The target, the acyl-coenzyme A thioesterase THEM4 from Actinomycetes, offers a site with two chemistries side by side. One part is greasy and aromatic, made of helix and loop residues. The other is a polar strand edge that carries positive charge. A small binder must cover the first with well-fitted hydrophobic side chains and satisfy the second with polar or charged ones, without confusing the two. The structures and the effects of mutation are all computed from modelled interfaces, and none has been tested by experiment.

Target sequence: MQARRSGEGVDAQHVFDKRHVGAPGIAHGGAVATVVDDLFGFLLYVVGELAVTRNLNVEYLAPVRLGVPYQCQAELAQRERRKLFMNARVKDQGGLVVVTARALFLTVDVAHFGDEGAATFDMLRRR

Starting binder, a 64-residue minibinder: MPDRELAERIFRRVVRRPREKGETPTIAELFIEFFRAYTEETDEAVSLGEFFEIFRELYRKYVQ

Modelled complex:
Amino acid sequence: MQARRSGEGVDAQHVFDKRHVGAPGIAHGGAVATVVDDLFGFLLYVVGELAVTRNLNVEYLAPVRLGVPYQCQAELAQRERRKLFMNARVKDQGGLVVVTARALFLTVDVAHFGDEGAATFDMLRRR
Amino acid sequence: MPDRELAERIFRRVVRRPREKGETPTIAELFIEFFRAYTEETDEAVSLGEFFEIFRELYRKYVQ
């Protein structure tokens, strides 16, 4: 997924691949949740945090169609010390919200990671 | 695709700033600061996978 910073949030345009079919012409709910989770991951880096997911809630309000572009947006709704509350939504081309999502992330102290940041670097070890 | 010239310029700045303060950042701190700085200077969409690859390349060039 390709995403960009938009103000203090992030947005992306996404087309669901035919390989992720849940019903004829409709994306599987798991594929939708994956795209939302990727968007939240991008947002975490934009706000400058490493964090672990405490929970993720996804609401499927209308069918998500394969091969059609959707506008995906996420923002940080609230911060309480180590808690990051994030919201996301997926809109069709007409502006109809077809998916909403909420997540709670718990920050981990980046300054005390030391070699624990090696997991991120290990993802980069291949050429 | 991330802009390689812009990314390299930003990476060099991000690496030098802690050194001027006598600090040694972790790899994670460096990546996050690099990612934030890059996304602040451009509105173009990027993938995390492509961005990790550029980070790896620049890290090997300027830190290793």

On the target, F42, Y45, V110, F121 and L124 supply most of the hydrophobic surface, while R4 and R5 give the strand its charge. The starting binder sets helix 2 (I27, F31, I32, F35) and helix 3 (L48, F52) against the former. Its loop between them, D43 to V46, runs along the strand, and E40 forms a salt bridge with the target's R5.

## E44M and A45L

The first mutant changes two neighbouring loop residues of the binder, E44M and A45L. It is predicted to destabilize the complex, so the starting design remains the running best. Before mutation, E44 makes only slight contact with the target's A3 and R4, whereas A45 sits snugly against Q2, A3 and R4. The mutant's pose is not reliable enough to show what M44 and L45 do instead. One plausible reason is that two larger, greasy side chains suit this polar strand edge poorly.

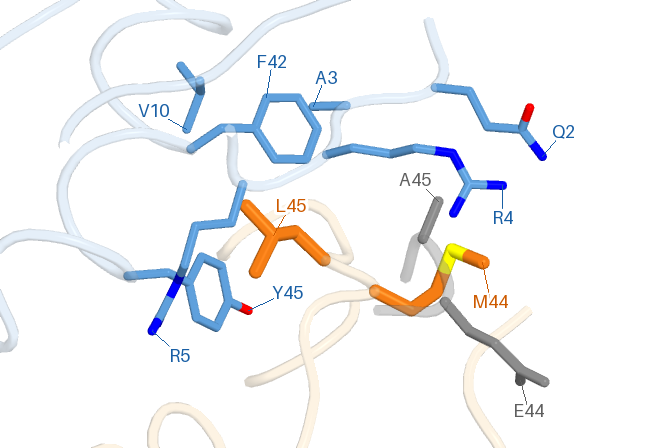
The loop mutations A45L and E44M near target residues Q2, A3, R4, R5, V10, F42 and Y45, with the old side chains in gray, the new ones in orange and the target in blue. Each close-up shows one of several predicted models, with close polar atoms joined by dashes; some don't hold up in repeat predictions, and the text doesn't count them.

## S47T and F52K

S47T lies in the loop and F52K on helix 3. Together they are predicted to leave the stability of the complex about unchanged, and the running best stays as it is. T47 gains a modest packing contact with the target's Q2. F52, which rests on L124, becomes a lysine that only grazes Y45, D122, M123, R126 and R127. Elsewhere I32 loses V110, and R36 loses its hydrogen bond to the backbone of V46. These losses would suggest a worse result than the one predicted, so the contacts do not fully explain it.

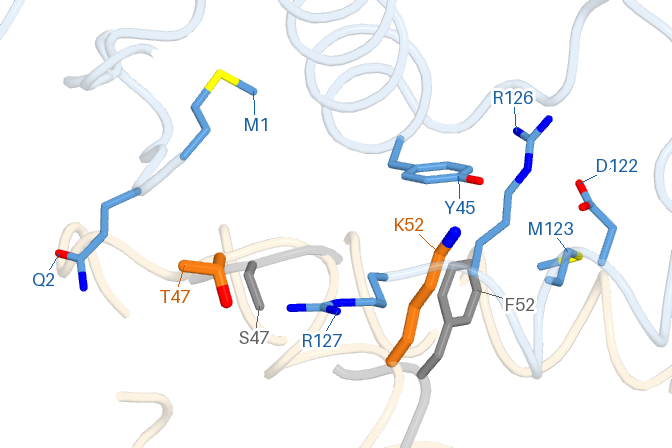
The mutations F52K and S47T, with target residues M1, Q2, Y45, D122, M123, R126 and R127.

## E29R and E53W

Here E29R on helix 2 is paired with E53W on helix 3. The predicted stability of the complex hardly moves, and neither mutation is carried forward. E29 packs against the target's V110 and A111 and hydrogen-bonds to the backbone of A111; R29 keeps no lasting contact. Position 53 touches nothing on the target with either side chain. I32 also loses V110. The small net effect suggests that the contacts of E29 contribute little, although the pairing leaves this unproven.

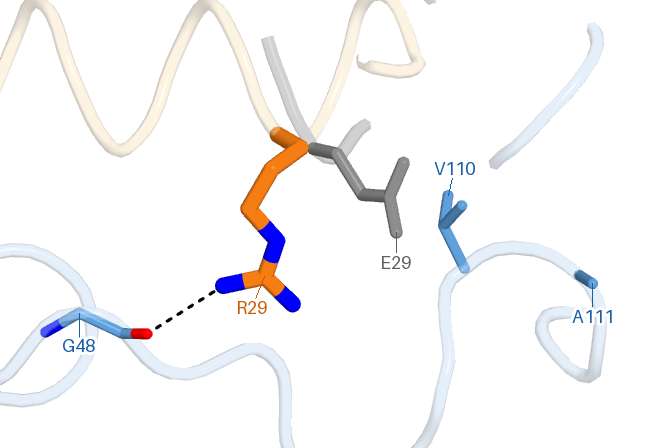
The mutation E29R, with target residues G48, V110 and A111.

## E40I and A45R

This mutant combines E40I, near the end of helix 2, with A45R in the following loop. It is predicted to destabilize the complex, and the running best is retained. E40 starts in a salt bridge with the target's R5, and A45 starts packed on Q2, A3 and R4. No trustworthy placement emerges for either new side chain. Charge offers a likely reason: one mutation removes a negative partner for R5, and the other adds a positive group beside R4.

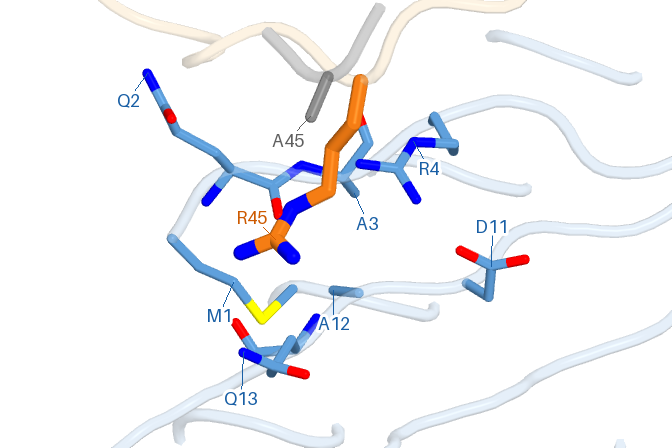
The mutation A45R, laid onto the earlier design's pose, with target residues M1, Q2, A3, R4, D11, A12 and Q13.

## D43W and F52V

D43W alters the start of the loop and F52V trims helix 3. The pair is predicted to destabilize the complex, leaving the starting design in place. D43 hydrogen-bonds to R4 through its own backbone, so its side chain is not what makes that bond. F52 packs on L124. Neither contact can be followed into the mutant, whose modelled pose is uncertain. Valine is smaller than phenylalanine and may fill the space over L124 less well, but the contribution of W43 cannot be separated.

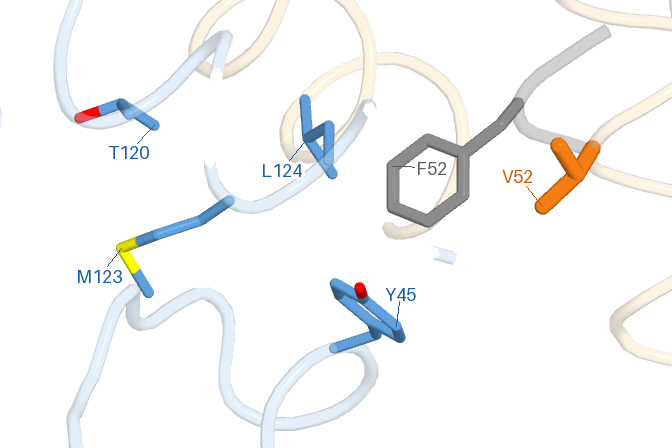
The mutation F52V, with target residues Y45, T120, M123 and L124.

## I32Y and E53Q

I32Y falls in the middle of helix 2, and E53Q on helix 3. This mutant is predicted to destabilize the complex, and the running best does not change. I32 nestles against the target's G48, L50 and V110, while E53 has no steady contact to lose. That makes I32Y the likelier source of the harm, though not an isolated one. Tyrosine is bulkier and carries a polar hydroxyl, which may not fit where isoleucine does; the uncertain pose gives no direct view.

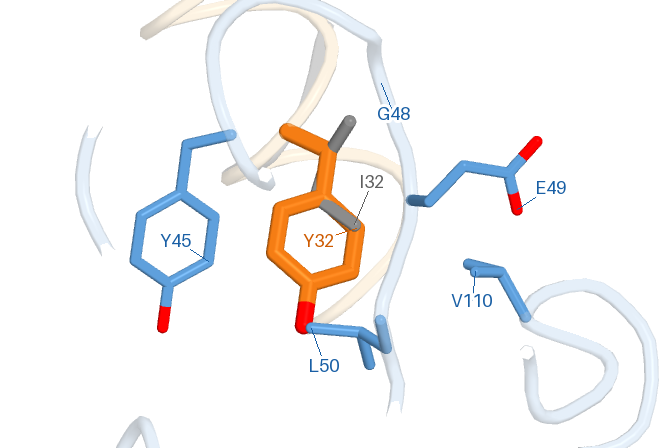
The mutation I32Y, laid onto the earlier design's pose, with target residues Y45, G48, E49, L50 and V110.

## E44M and Y59N

E44M returns, this time with Y59N on helix 3. The mutant is predicted to be about as stable in complex as the running best, which is kept. M44 touches A3 and R4 as lightly as E44 does, and position 59 has no steady contact before or after. Some packing by I32 on L50 and V110, and by R36 on V47, disappears. Since E44M is tolerated in this setting, A45L becomes the more likely culprit in the earlier mutant that paired them.

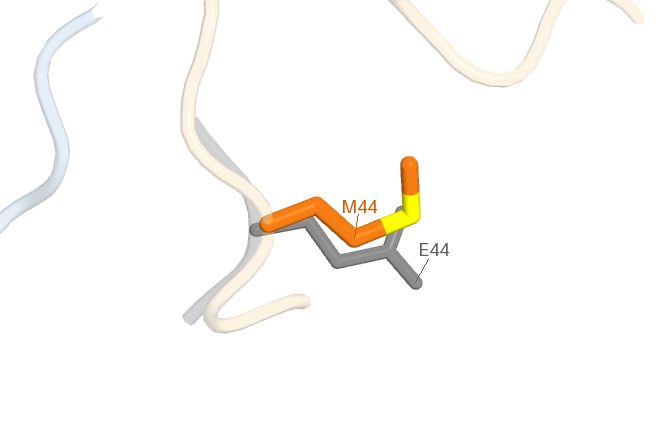
The mutation E44M, with no target residue close enough to be drawn.

## E44W and V46Q

Both mutations lie in the loop: E44W at its lightly touching position and V46Q two residues further on. Together they are predicted to destabilize the complex, and the running best stands. V46 plays two roles, a backbone-to-backbone hydrogen bond with the target's A3 and side-chain packing on F42. The mutant's contacts cannot be read with confidence. A polar glutamine is probably a poor replacement for a hydrophobic side chain facing F42, but W44 may share the blame.

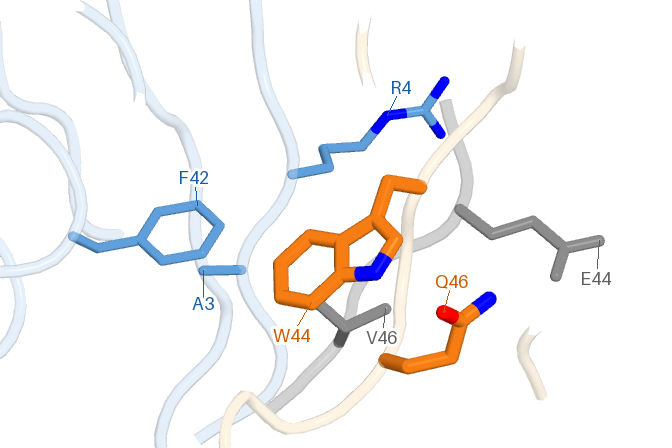
The mutations E44W and V46Q, with target residues A3, R4 and F42.

## E44D and L48I

E44D shortens an acidic loop side chain, and L48I reshapes a hydrophobic one at the start of helix 3. The predicted stability of the complex is essentially level, so neither mutation is adopted. D44 keeps the faint contact with A3 and R4, and I48 still packs on F42 and Y45 as L48 does. A28 also gains packing on F121. The result fits the conservative nature of both changes: charge is kept at one position and greasiness at the other.

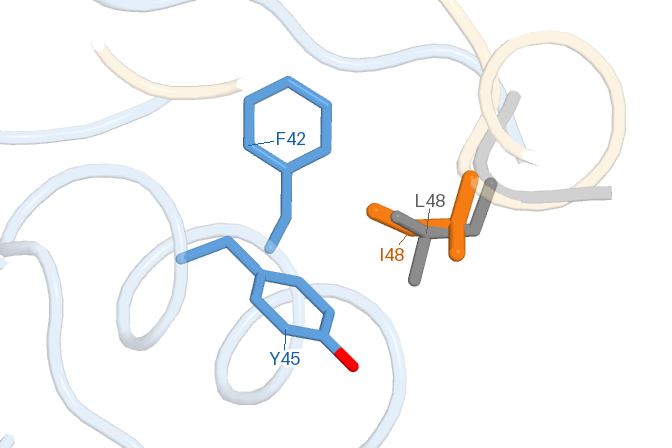
The mutation L48I, with target residues F42 and Y45.

## I32V and L48M

Two hydrophobic contacts change at once, I32V on helix 2 and L48M on helix 3. The mutant is predicted to destabilize the complex, and the starting design remains the running best. I32 covers G48, L50 and V110, and L48 covers F42 and Y45. Both mutations keep a hydrophobic character, so polarity is not the issue. Valine's smaller size may leave I32's site underfilled, but the pose is too doubtful to confirm this or to divide the effect.

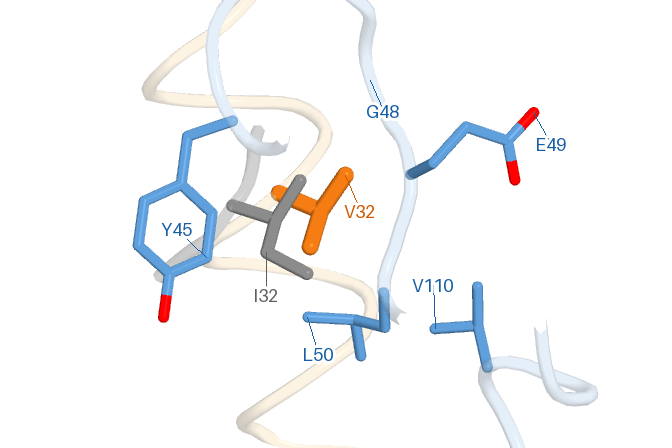
The mutation I32V, with target residues Y45, G48, E49, L50 and V110.

## V46F and F52H

V46F enlarges the loop side chain facing F42, and F52H replaces one ring with another on helix 3. The pair is predicted to stabilize the complex strongly, and both mutations enter the new running best. F46 keeps the backbone hydrogen bond with A3 and the packing on F42. H52 holds L124 and adds R125. Nearby, T26 gains a hydrogen bond to the backbone of V110 and T39 packs on R5, while I32 loses V110, R36 loses V47 and A45 loses R4. A larger aromatic surface against F42 is a reasonable explanation, though H52 arrives with it and the gain cannot be assigned to either alone.

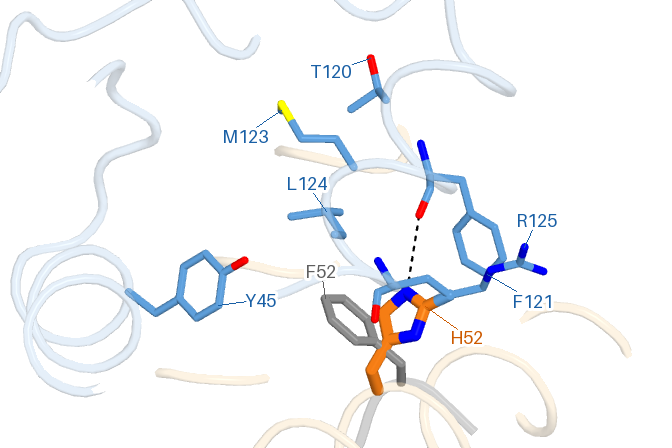
The mutation F52H, with target residues Y45, T120, F121, M123, L124 and R125.

## F46I and E50M

Starting now from the design with F46 and H52, this mutant carries F46I in the loop and E50M on helix 3. It is predicted to destabilize the complex strongly, so F46 is retained. The listed contacts scarcely differ: I46 still pairs with A3 through the backbone and still packs on F42, while position 50 loses only a faint touch on Q2. The contact pattern therefore does not account for the size of the drop. Loss of the aromatic ring facing F42 is a possible reason.

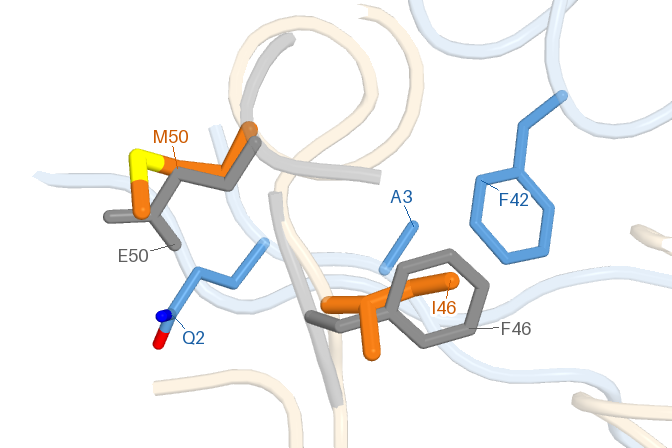
The mutations F46I and E50M, with target residues Q2, A3 and F42.

## A28M and L48D

A28M lengthens a small helix 2 side chain, and L48D places a charge at the start of helix 3. The complex is predicted to be strongly destabilized, and the running best is unchanged. M28 gains packing on L50, where A28 makes only light contacts. D48 keeps F42 but loses Y45. Three more contacts vanish: the hydrogen bonds of T26 and R36 to the target's backbone, and F35's packing on V46. A negative charge against two aromatic residues is a likely cause, though A28M may contribute.

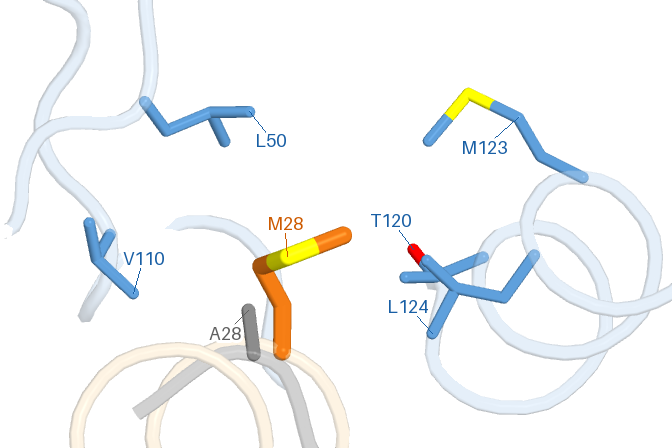
The mutation A28M, with target residues L50, V110, T120, M123 and L124.

## I32F and F35I

Helix 2 exchanges side-chain types at two positions, with I32F and F35I. This mutant is predicted to destabilize the complex strongly, and neither mutation is kept. In the running best, I32 packs on Y45 and G48, and F35 spans F42, Y45 and V46. The mutant gives no dependable pose. The total hydrophobic character barely changes, so the placement of large and small side chains appears to matter, perhaps because each site suits a particular size.

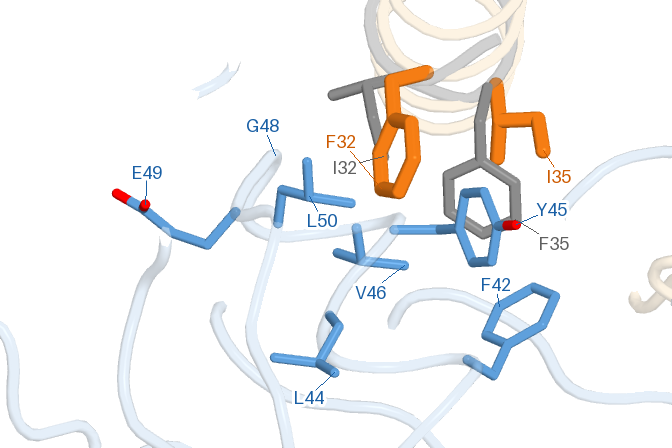
The mutations I32F and F35I, with target residues F42, L44, Y45, V46, G48, E49 and L50.

## F46N and R56H

F46N changes the loop and R56H changes helix 3. Together they are predicted to destabilize the complex strongly, which leaves the running best intact. F46 packs on F42 and pairs with A3 through its backbone. R56 lies on F121, despite having the like charge of R125 close by. No reliable contacts can be given for N46 or H56. Replacing an aromatic side chain with a small polar one next to F42 is a probable weakness; the part played by H56 stays open.

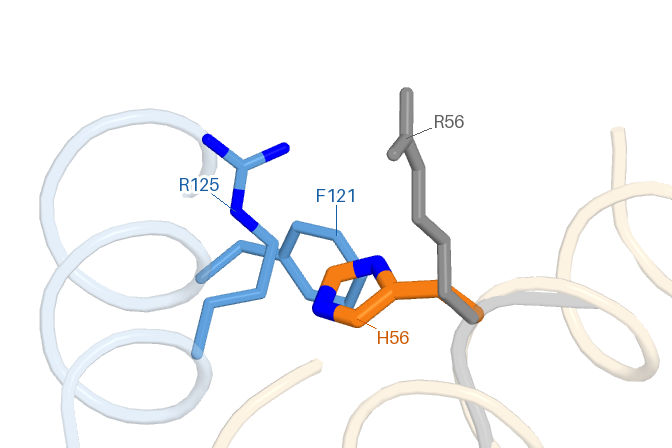
The mutation R56H, laid onto the earlier design's pose, with target residues F121 and R125.

## E40W and R56Y

E40W sits near the end of helix 2 and R56Y on helix 3. The mutant is predicted to destabilize the complex, and the running best holds. W40 packs on R5, which E40 only brushes in this running best, and T39 gains a backbone hydrogen bond to R5. Against that, Y56 gives up F121 for a light touch on L124, and T26 loses its hydrogen bond to V110. More contact with R5 evidently does not compensate. The loss of a negative charge near R5 may matter as well.

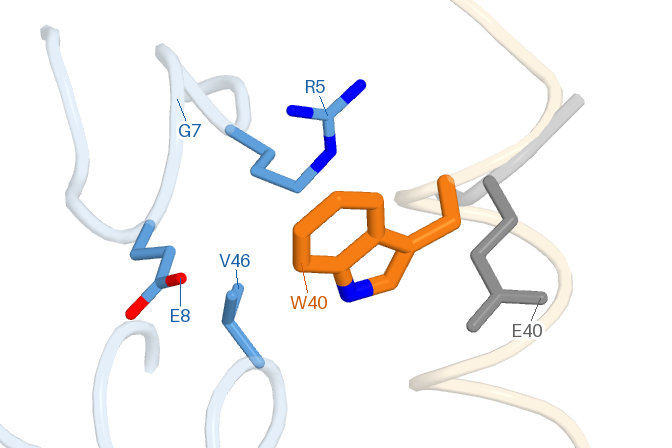
The mutation E40W, with target residues R5, G7, E8 and V46.

## E29I and A45Y

E29I is on helix 2 and A45Y in the loop. This mutant is predicted to stabilize the complex, and both mutations join F46 and H52 in the new running best. I29 loses the packing on V110 and A111. Y45 reaches much further than A45: it packs on Q2, A3, R4, D11, A12 and Q13, and hydrogen-bonds to R4 and D11. D43 also regains its backbone hydrogen bond to R4, while T26 loses the one to V110. The contacts point to Y45 as the likelier source of the gain, because tyrosine combines a broad ring with a polar hydroxyl, but E29I is not tested apart from it.

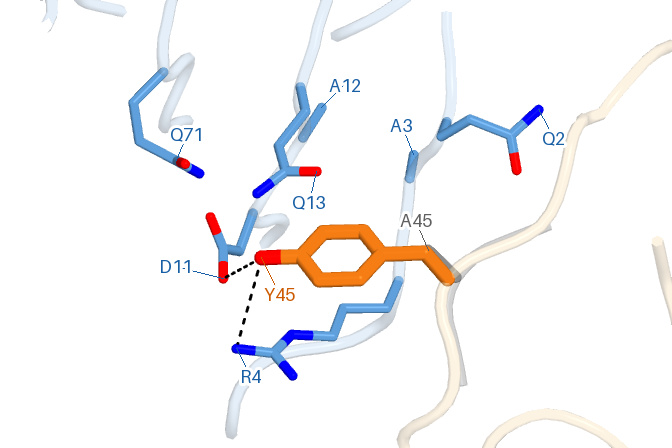
The mutation A45Y, with target residues Q2, A3, R4, D11, A12, Q13 and Q71.

## The resulting design

The overall best design is the last mutant, which carries E29I, A45Y, V46F and F52H relative to the start. It is predicted to form a far more stable complex than the starting binder.

Final binder sequence: MPDRELAERIFRRVVRRPREKGETPTIAILFIEFFRAYTEETDEYFSLGEFHEIFRELYRKYVQ

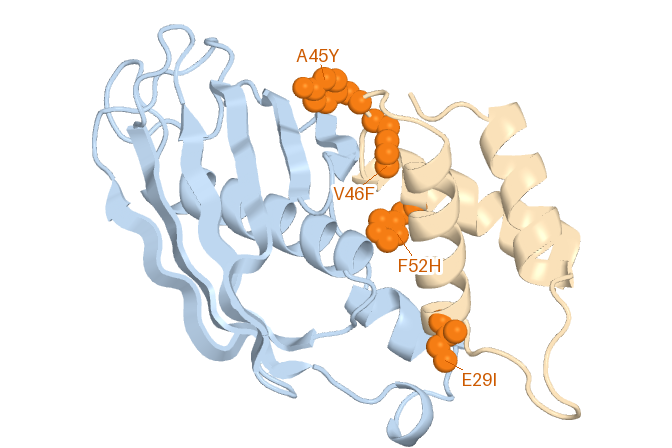
The whole final complex, with the target in pale blue, the binder in pale orange and the side chains that differ from the start as orange spheres.

## What this target wants from a binder

The predictions favor a hydrophobic core built from helix 2 and helix 3. I32 is best left as isoleucine: tyrosine, valine and phenylalanine all appear in worse mutants, each with a partner mutation. F35 appears to belong with it, covering F42, Y45 and V46. Position 48 accepts leucine or isoleucine against F42 and Y45, while aspartate there, tested alongside A28M, accompanies a large loss.

The loop carries the clearest lesson. Position 46 favors phenylalanine against the target's F42, since every mutant with valine's or phenylalanine's replacement by isoleucine, glutamine or asparagine fares worse. Position 45 favors tyrosine, which can meet the mixed surface around R4 and D11, whereas leucine and arginine do poorly in their pairings. Position 40 is best kept acidic beside R5. At position 52, histidine belongs to the best design, lysine is tolerated and valine is doubtful.

Positions 29 and 44 look more forgiving, as do changes at 53 and 59, which lack steady contact with the target. The things to avoid are polar or charged side chains facing F42 and Y45, added positive charge beside R4, and resized side chains at I32. Because most mutations are tested in pairs, these remain predicted preferences, and single mutations would be the way to separate them.